Nanobody substitutions against a HigA2-like helix-turn-helix protein

The target was a HigA2-like helix-turn-helix domain-containing protein, and the binder was a nanobody. All structures and binding changes described here came from computation, and none was observed experimentally.

Target sequence: MSTARATATADQLDPPRSSPDLEVRELEKRTRLMRIITRLIAVSDLGSREIARRAGLPVQKISDLLAGRLEHLGVDELHALRRTLELEAP

Starting nanobody: QVQLQESGGGLVQAGGSLRLSCAASGTISNIFSMGWYRQAPGKERELVAGIFLFGILDYADSVKGRFTISRDNAKNTVYLQMNSLKPEDTAVYYCAVVEIVRGGGPDLKRYWGQGTQVTVSS

Folding the sequences together gives this model.
């Protein structure tokens, strides 16, 4: 009973990840995190290896950030960078 | 080796405008950020405006709508247009550049100018 199951209705409900509004909110959060992170890196005394070590990330993730390969950095990794850099703020 | 030279500071009445310039001498191959910081007597140095990696711009809340940062790629120069100046904008303004340098892996090198005084009278 595909029509009674309302499969189209269930399929039309916004899953958490595919809503256009949710995608916009995720992009906005990611952009805000990047703005904060880049500012904190600029004002810190830390080098790339020390940032990676303190954030618990492979140094390749810092290389990816600096080279513009942002698709290799997830939101959780951006949060880790923010936390690490905020602890070093004077 | 890179040296930064600020110019454009001075004395101006409230409501007036100034344009700061920062020229980088030498070769900078890979820029993480270029920006302006300020420090008033007895206060910590704060970011005023910056151009960061990927074209990200950031401004202190206190200057949004009044200050505009820009860069001349051909001259390796960054500018700060300051409009509607207030006495609380009085400070020494510093140019800063963060360069991405290569070695055994990517690293960051930071350069600061000597500063230029901005004084806004009531």
């Amino acid at each position: 009973m595909s029509t009674a199951r309302a499969t189209a209705t269930a399929d039309q409900l916004d899953p958490p990840r595919s809503s256009p509004d949710l995608e916009v909110r995720e992009l906005e959060k990611r952009t805000r995190l990047m703005r904060i992170i880049t500012r904190l890196i600029a004002v810190s005394d830390l080098g790339s290896r020390e940032i990676a070590r303190r954030a618990g990330l492979p140094v390749q993730k810092i290389s990816d950030l600096l080279a513009g390969r942002l698709e290799h950095l997830g939101v959780d990794e951006l949060h880790a960078l923010r936390r690490t850099l905020e602890l070093e703020a004077p | 080796q890179v040296q930064l030279q600020e110019s454009g500071g001075g004395l101006v009445q409230a409501g007036g405008s100034l344009r700061l310039s920062c020229a980088a001498s030498g070769t900078i191959s890979n820029i993480f950020s270029m920006g302006w910081y300020r420090q008033a007597p007895g206060k910590e140095r704060e970011l005023v405006a910056g151009i960061f990696l990927f074209g990200i711009l950031d401004y202190a809340d206190s200057v949004k709508g009044r200050f505009t940062i820009s860069r001349d790629n051909a001259k390796n120069t960054v500018y700060l247009q300051m409009n509607s100046l207030k006495p609380e904008d009085t400070a020494v303004y510093y140019c800063a550049v963060v360069e991405i340098v290569r070695g055994g892996g990517p690293d960051l090198k930071r350069y600061w100018g000597q500063g230029t005084q901005v004084t806004v009278s009531s």

Residues are numbered sequentially along each chain, not by an antibody scheme. The starting design lay across two helical stretches of the target. Its Phe32 in CDR1 touched both, at target Thr38, Ile41, Ala42 and Leu66. CDR2 ran along the first stretch, where binder Asp58 formed a salt bridge with target Arg39. CDR3 reached target Ser48, Ser63 and Leu66, and its Arg110 hydrogen-bonded around target Ser44. Each mutant was made from the baseline, meaning the best design so far, and compared with it.

1. Phe32 to Tyr, in CDR1, was predicted to diminish binding greatly. The phenylalanine had rested against target Thr38, Ile41, Ala42 and Leu66, whereas the mutant could not be placed reliably on the target. Tyrosine adds only a hydroxyl, so this largely nonpolar site probably lacked room or a partner for it.

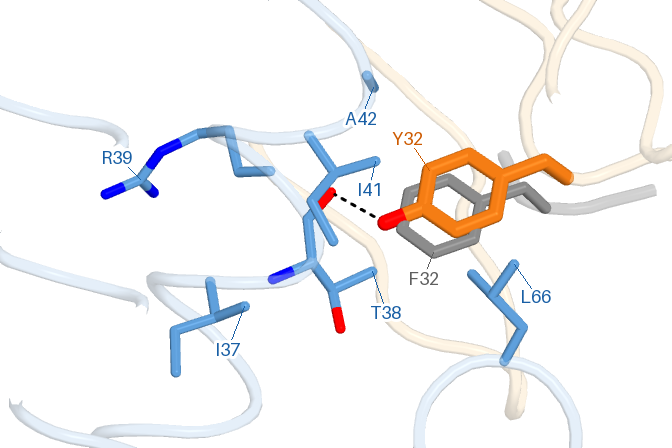
Binder Phe32 to Tyr near target Thr38, Ile41, Ala42 and Leu66, with the old side chain gray, the new one orange and the target's residues blue. Only one of the repeated predictions is pictured each time, with dashes for its possible hydrogen bonds; a bond that most other predictions lack is treated as absent in the text.

2. Arg110 to Pro, in CDR3, was predicted to be severely damaging. Arginine had hydrogen-bonded to target Ser44 and to the backbone of target Ile41, Ser44 and Leu46, where a helix ends. No dependable complex emerged with proline, which cannot donate such bonds and also restricts the backbone.

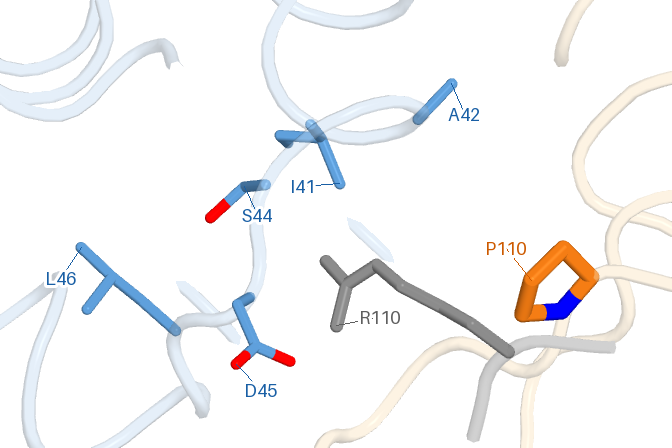
Binder Arg110 to Pro near target Ile41, Ser44, Asp45 and Leu46.

3. With Leu53 to Met in CDR2, plus Val98 to Leu and Pro106 to Ser in CDR3, the mutant was predicted to bind more weakly. Met53 and Leu98 kept their positions' contacts with target Leu66 and Ala42, respectively. The small, polar Ser106 lost proline's contact with target Leu66, and binder Arg110 lost two hydrogen bonds. Either loss may have mattered.

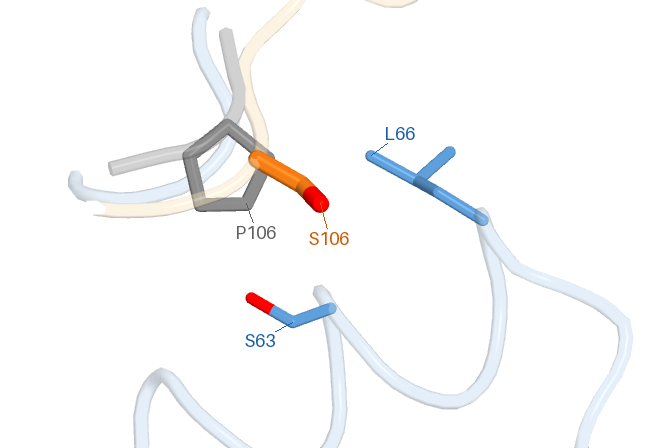
Binder Pro106 to Ser near target Ser63 and Leu66.

4. Leu53 to Asp with Asp107 to Ala had a strongly negative predicted effect, and the binding mode became uncertain. The first put a charge where leucine had touched target Leu66. The second removed a CDR3 side chain that had hydrogen-bonded to the backbone of target Ser48. Both were plausible costs, but they were not tested separately.

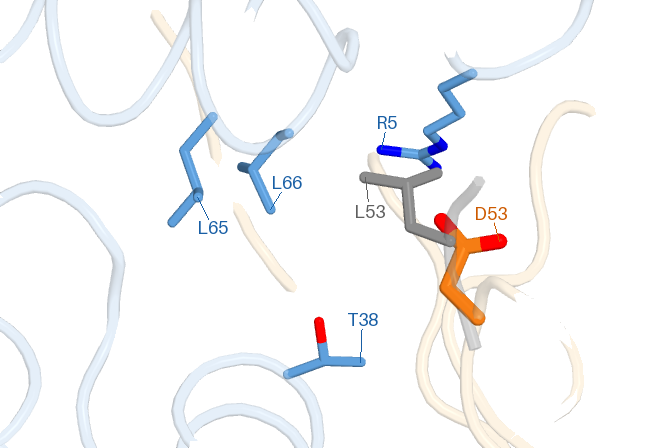
Binder Leu53 to Asp near target Thr38, Leu65 and Leu66.

5. Leu57 to Tyr, in CDR2, was predicted to boost binding. Both residues hydrogen-bonded to target Arg35 through their own backbone, so the contacts did not explain the gain. This mutant became the baseline.

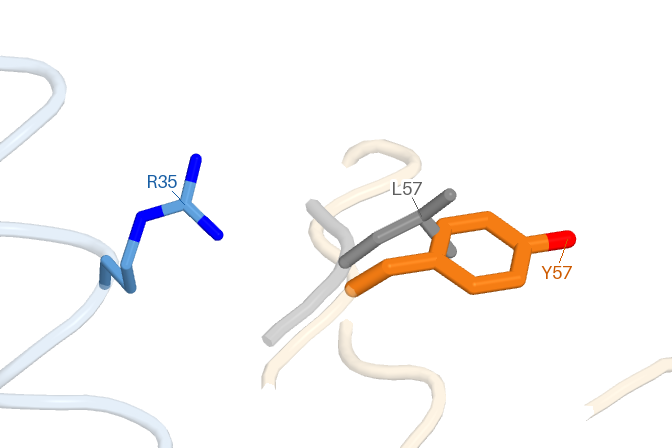
Binder Leu57 to Tyr near target Arg35.

6. Phe54 to Tyr, Ile100 to Leu and Arg110 to Lys together made binding far less likely, by the model, and left no trustworthy arrangement. Phe54 had touched target Met34 and Gly68, and Ile100 had touched target Leu66. Lysine kept the charge at position 110 but lacks arginine's broad fan of hydrogen-bond donors, making it a suspect, though not an isolated cause.

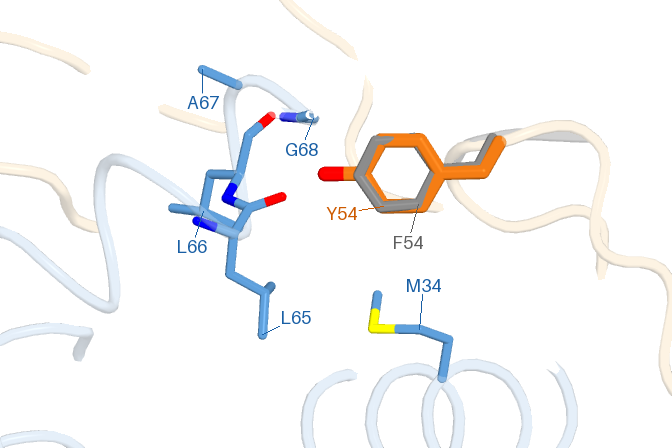
Binder Phe54 to Tyr, laid onto the earlier design's pose, near target Met34, Leu65 and Gly68.

7. Phe32 to Tyr, Phe54 to Leu and Arg110 to Ile were predicted to weaken binding sharply. Again the complex could not be modelled with confidence. Tyr32 had been enough to cause this in mutant 1, and isoleucine could not replace arginine's bonds to the target backbone, so little could be learned about Leu54.

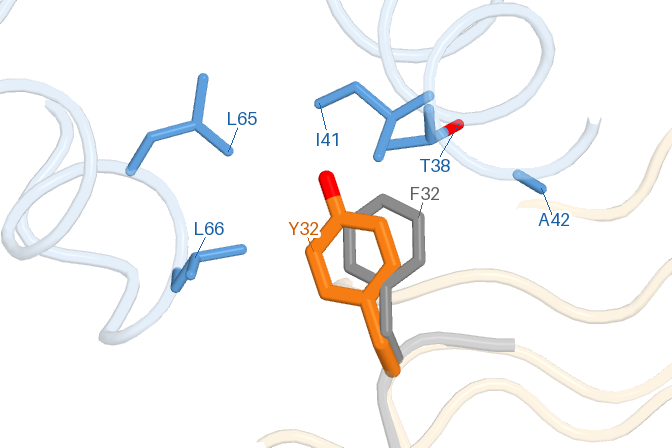
Binder Phe32 to Tyr, laid onto the earlier design's pose, near target Thr38, Ile41, Ala42 and Leu66.

8. For Phe32 to Leu, Ser33 to Thr and Tyr57 to Phe, the predicted effect was strongly negative. Leu32 still reached target Thr38 and Leu66 but no longer Ile41 or Ala42, suggesting that it underfilled the site. Thr33, like serine, only grazed target Ala42, and Phe57 lost the backbone bond to target Arg35.

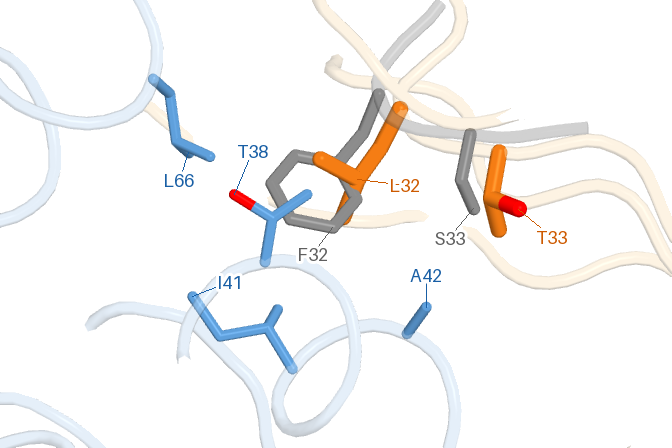
Binder Phe32 to Leu and Ser33 to Thr near target Thr38, Ile41, Ala42 and Leu66.

9. Val98 to Ile with Gly105 to Val, both in CDR3, was predicted to be advantageous. Position 98 stayed against target Ala42. Where glycine had made no lasting contact, Val105 met target Arg49 and Val59, and binder Asp107 gained a hydrogen bond to target Ser48. The added nonpolar surface may have helped, although neither substitution was tested alone. Both entered the baseline.

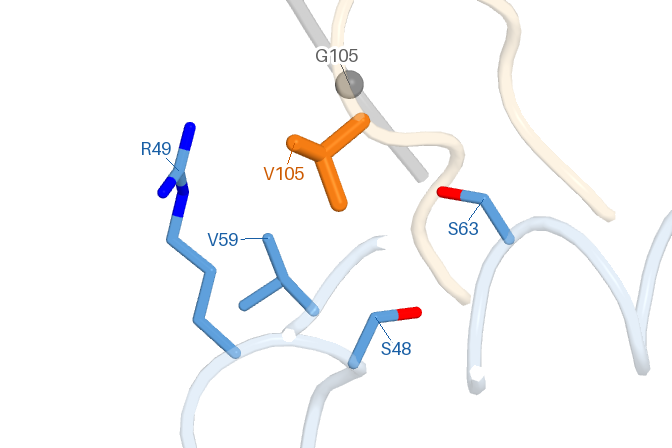
Binder Gly105 to Val near target Ser48, Arg49, Val59 and Ser63.

10. Pro106 to Tyr with Leu108 to Tyr was predicted to diminish binding. Tyr106 added a backbone hydrogen bond to target Ser63 and contacts with target Leu66 and Ala67, while Tyr108 reached target Ile41 as well as Leu66. However, binder Arg110 lost its hold on target Asp45 and Leu46. The extra bulk may have disturbed this neighboring anchor.

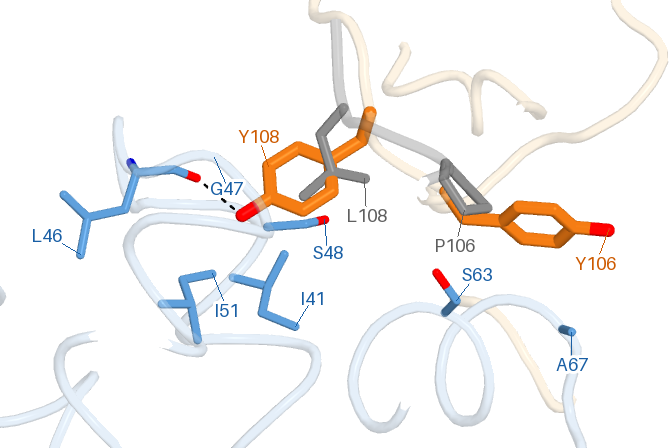
Binder Pro106 to Tyr and Leu108 to Tyr near target Ile41, Leu46, Ser48, Ser63 and Ala67.

11. The mutant combining Leu53 to Arg, Phe54 to Gly and Pro106 to Tyr was predicted to bind more tightly. Arg53 still lay against target Leu66 and added hydrogen bonds to the backbone of target Leu65 and Leu66. Gly54 gave up phenylalanine's contacts with target Met34, Leu65, Gly68 and Leu70. Tyr106 made the same contacts as in mutant 10, hinting that Tyr108 had been the difficulty there. All three substitutions were carried forward, with their individual contributions unresolved.

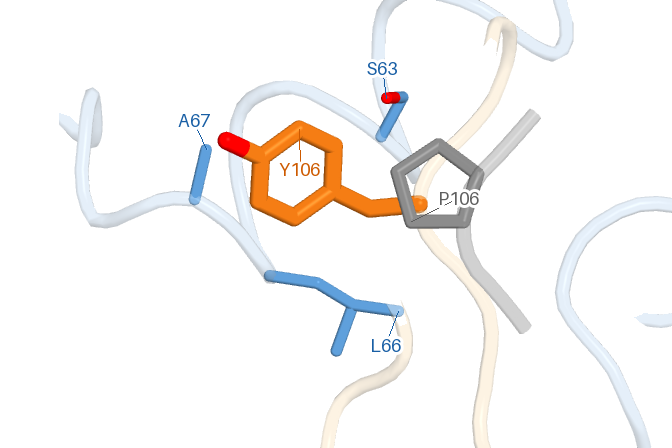
Binder Pro106 to Tyr near target Ser63, Leu66 and Ala67.

12. Ser33 to Thr, Phe52 to Tyr and Tyr106 to Ile were predicted to be damaging. Thr33 remained peripheral, and Ile106 kept tyrosine's partners. In CDR2, Tyr52 gained target Arg35 but lost target Ala42, as did binder Phe32. Binder Arg102 also came close to the like-charged target Arg69. Looser packing or repulsion could have been responsible.

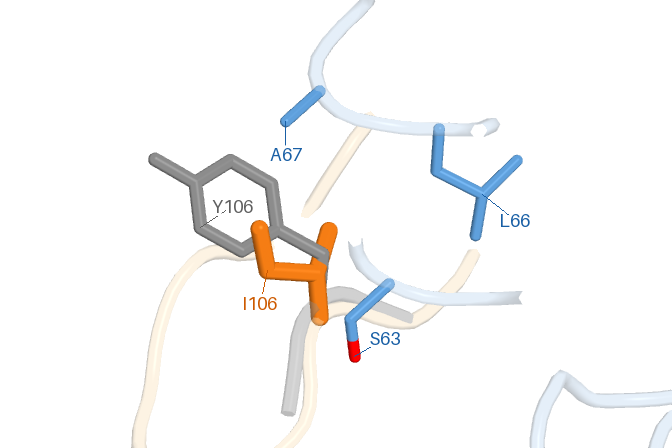
Binder Tyr106 to Ile near target Ser63, Leu66 and Ala67.

13. Ser33 to Leu was predicted to be tolerated, with binding essentially unchanged. Either side chain only brushed target Ala42, and contacts elsewhere were both gained and lost. This CDR1 position apparently contributed little directly, and the baseline kept serine.

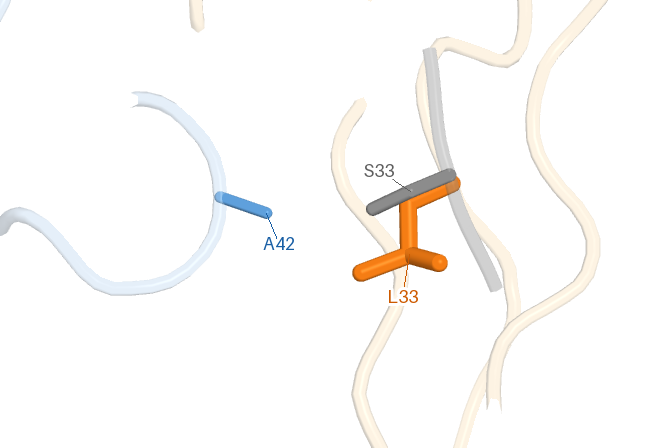
Binder Ser33 to Leu near target Ala42.

14. Ile98 to Leu with Ile100 to Val made binding less likely, by the model. The two positions still touched target Ala42 and Leu66, respectively, but binder Tyr106 lost contact with Leu66. Moving a branch and removing a methyl group may have loosened the fit despite preserving the nonpolar chemistry.

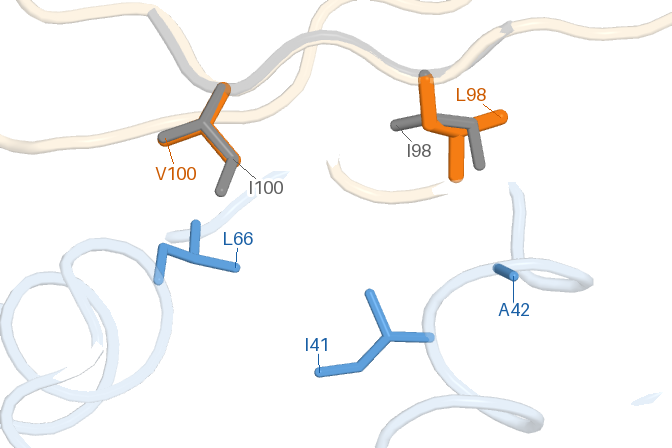
Binder Ile98 to Leu and Ile100 to Val near target Ile41, Ala42 and Leu66.

15. Val105 to Ile left predicted binding about the same. In this baseline valine touched only target Val59, whereas isoleucine also reached target Arg49 and Ser63. The wider reach brought no evident benefit, and valine stayed.

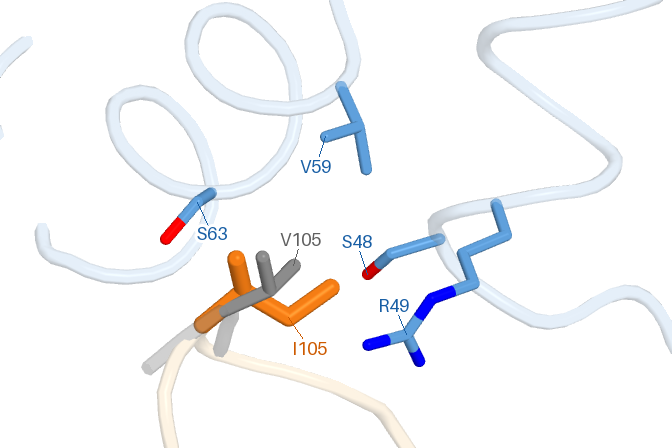
Binder Val105 to Ile near target Arg49, Val59 and Ser63.

16. Ile100 to Ser, Tyr106 to His and Asp107 to Glu were predicted to diminish binding greatly. Ser100 traded nonpolar contact with target Leu66 for a hydrogen bond to its backbone, and binder Arg53 stopped packing against that leucine. His106 added a bond to target Ser63, and Glu107 kept the bonds to target Ser48. The new polar contacts probably could not repay the poorer burial of target Leu66.

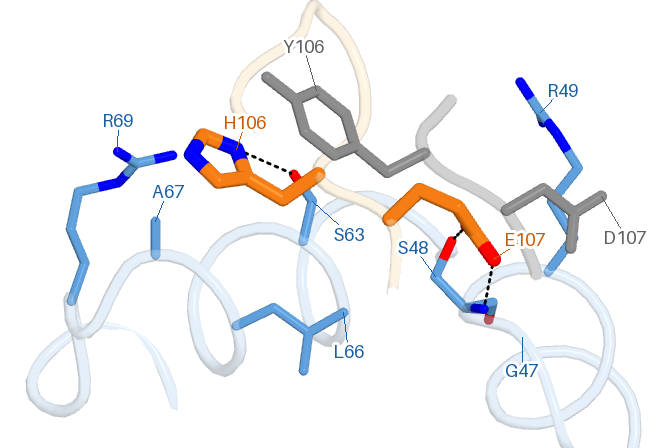
Binder Tyr106 to His and Asp107 to Glu near target Gly47, Ser48, Ser63 and Leu66.

17. With Ile56 to Tyr, Tyr106 to Ser and Leu108 to Phe, weaker binding was predicted. Tyr56 stayed against target Arg35, Ser106 lost target Ala67, and Phe108 added target Ile41 and Gly47 to its contact with Leu66. As in mutant 10, a ring at position 108 accompanied a decline, but the smaller residue at 106 could also explain it.

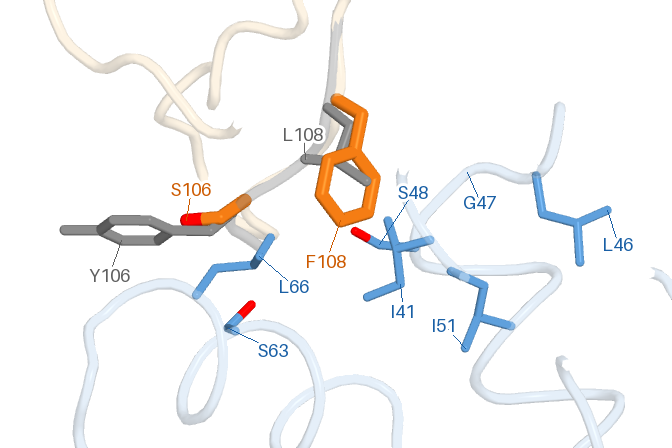
Binder Tyr106 to Ser and Leu108 to Phe near target Ile41, Gly47, Ser63 and Leu66.

18. Arg110 to Asp had a severely negative predicted effect, and no convincing complex remained. Arginine had bonded to the backbone of target Ile41 and Leu46 and lain against target Asp45. Like proline, aspartate could not supply those bonds, and its negative charge would suit neither backbone carbonyls nor the acidic neighbor.

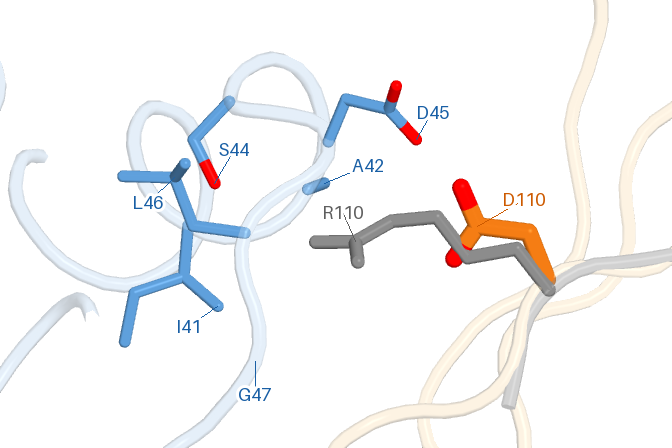
Binder Arg110 to Asp, laid onto the earlier design's pose, near target Ile41, Ser44, Asp45 and Leu46.

The best design overall was mutant 11, which had a confidently modelled interface and was predicted to bind far more tightly than the start. It carried Leu53 to Arg, Phe54 to Gly, Leu57 to Tyr, Val98 to Ile, Gly105 to Val and Pro106 to Tyr.

Final nanobody: QVQLQESGGGLVQAGGSLRLSCAASGTISNIFSMGWYRQAPGKERELVAGIFRGGIYDYADSVKGRFTISRDNAKNTVYLQMNSLKPEDTAVYYCAVIEIVRGGVYDLKRYWGQGTQVTVSS

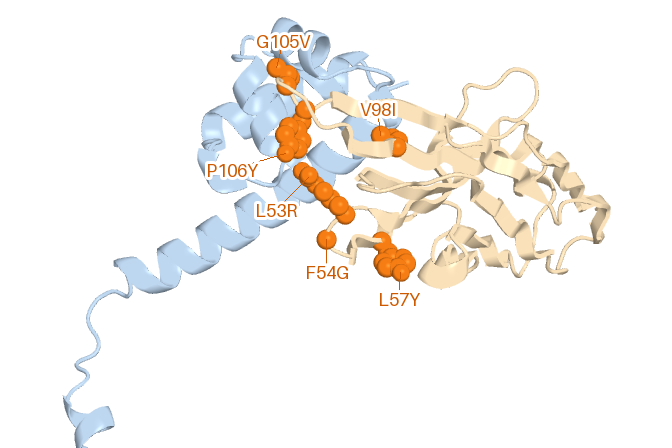
The whole final complex, with the target pale blue, the binder pale orange and the side chains that differ from the start as orange spheres.

The predictions favored close nonpolar packing over target Thr38, Ile41, Ala42 and Leu66, together with hydrogen bonds to the target backbone. The clearest preferences, both supported by single substitutions, were binder Phe32 in that nonpolar patch and binder Arg110 at the helix end near target Ser44. Tyr57 was also favored on its own, for no visible reason.

Evidence from combined substitutions favored binder Phe52 and Ile98 over target Ala42, and binder Ile100 and Leu108 against target Leu66. It also supported Arg53 bonding to the target backbone, alongside Gly54, and Tyr106 covering target Ser63 and Ala67. Either valine or isoleucine suited position 105, beside target Val59. Binder Asp107 held target Ser48, and the salt bridge from binder Asp58 to target Arg39 persisted but was never tested.

Above all, the predictions argued against adding a hydroxyl at binder position 32 or replacing Arg110. More tentatively, they disfavored a smaller residue at 32, an acid at 53, small or polar residues at 100, and aromatic rings at 108.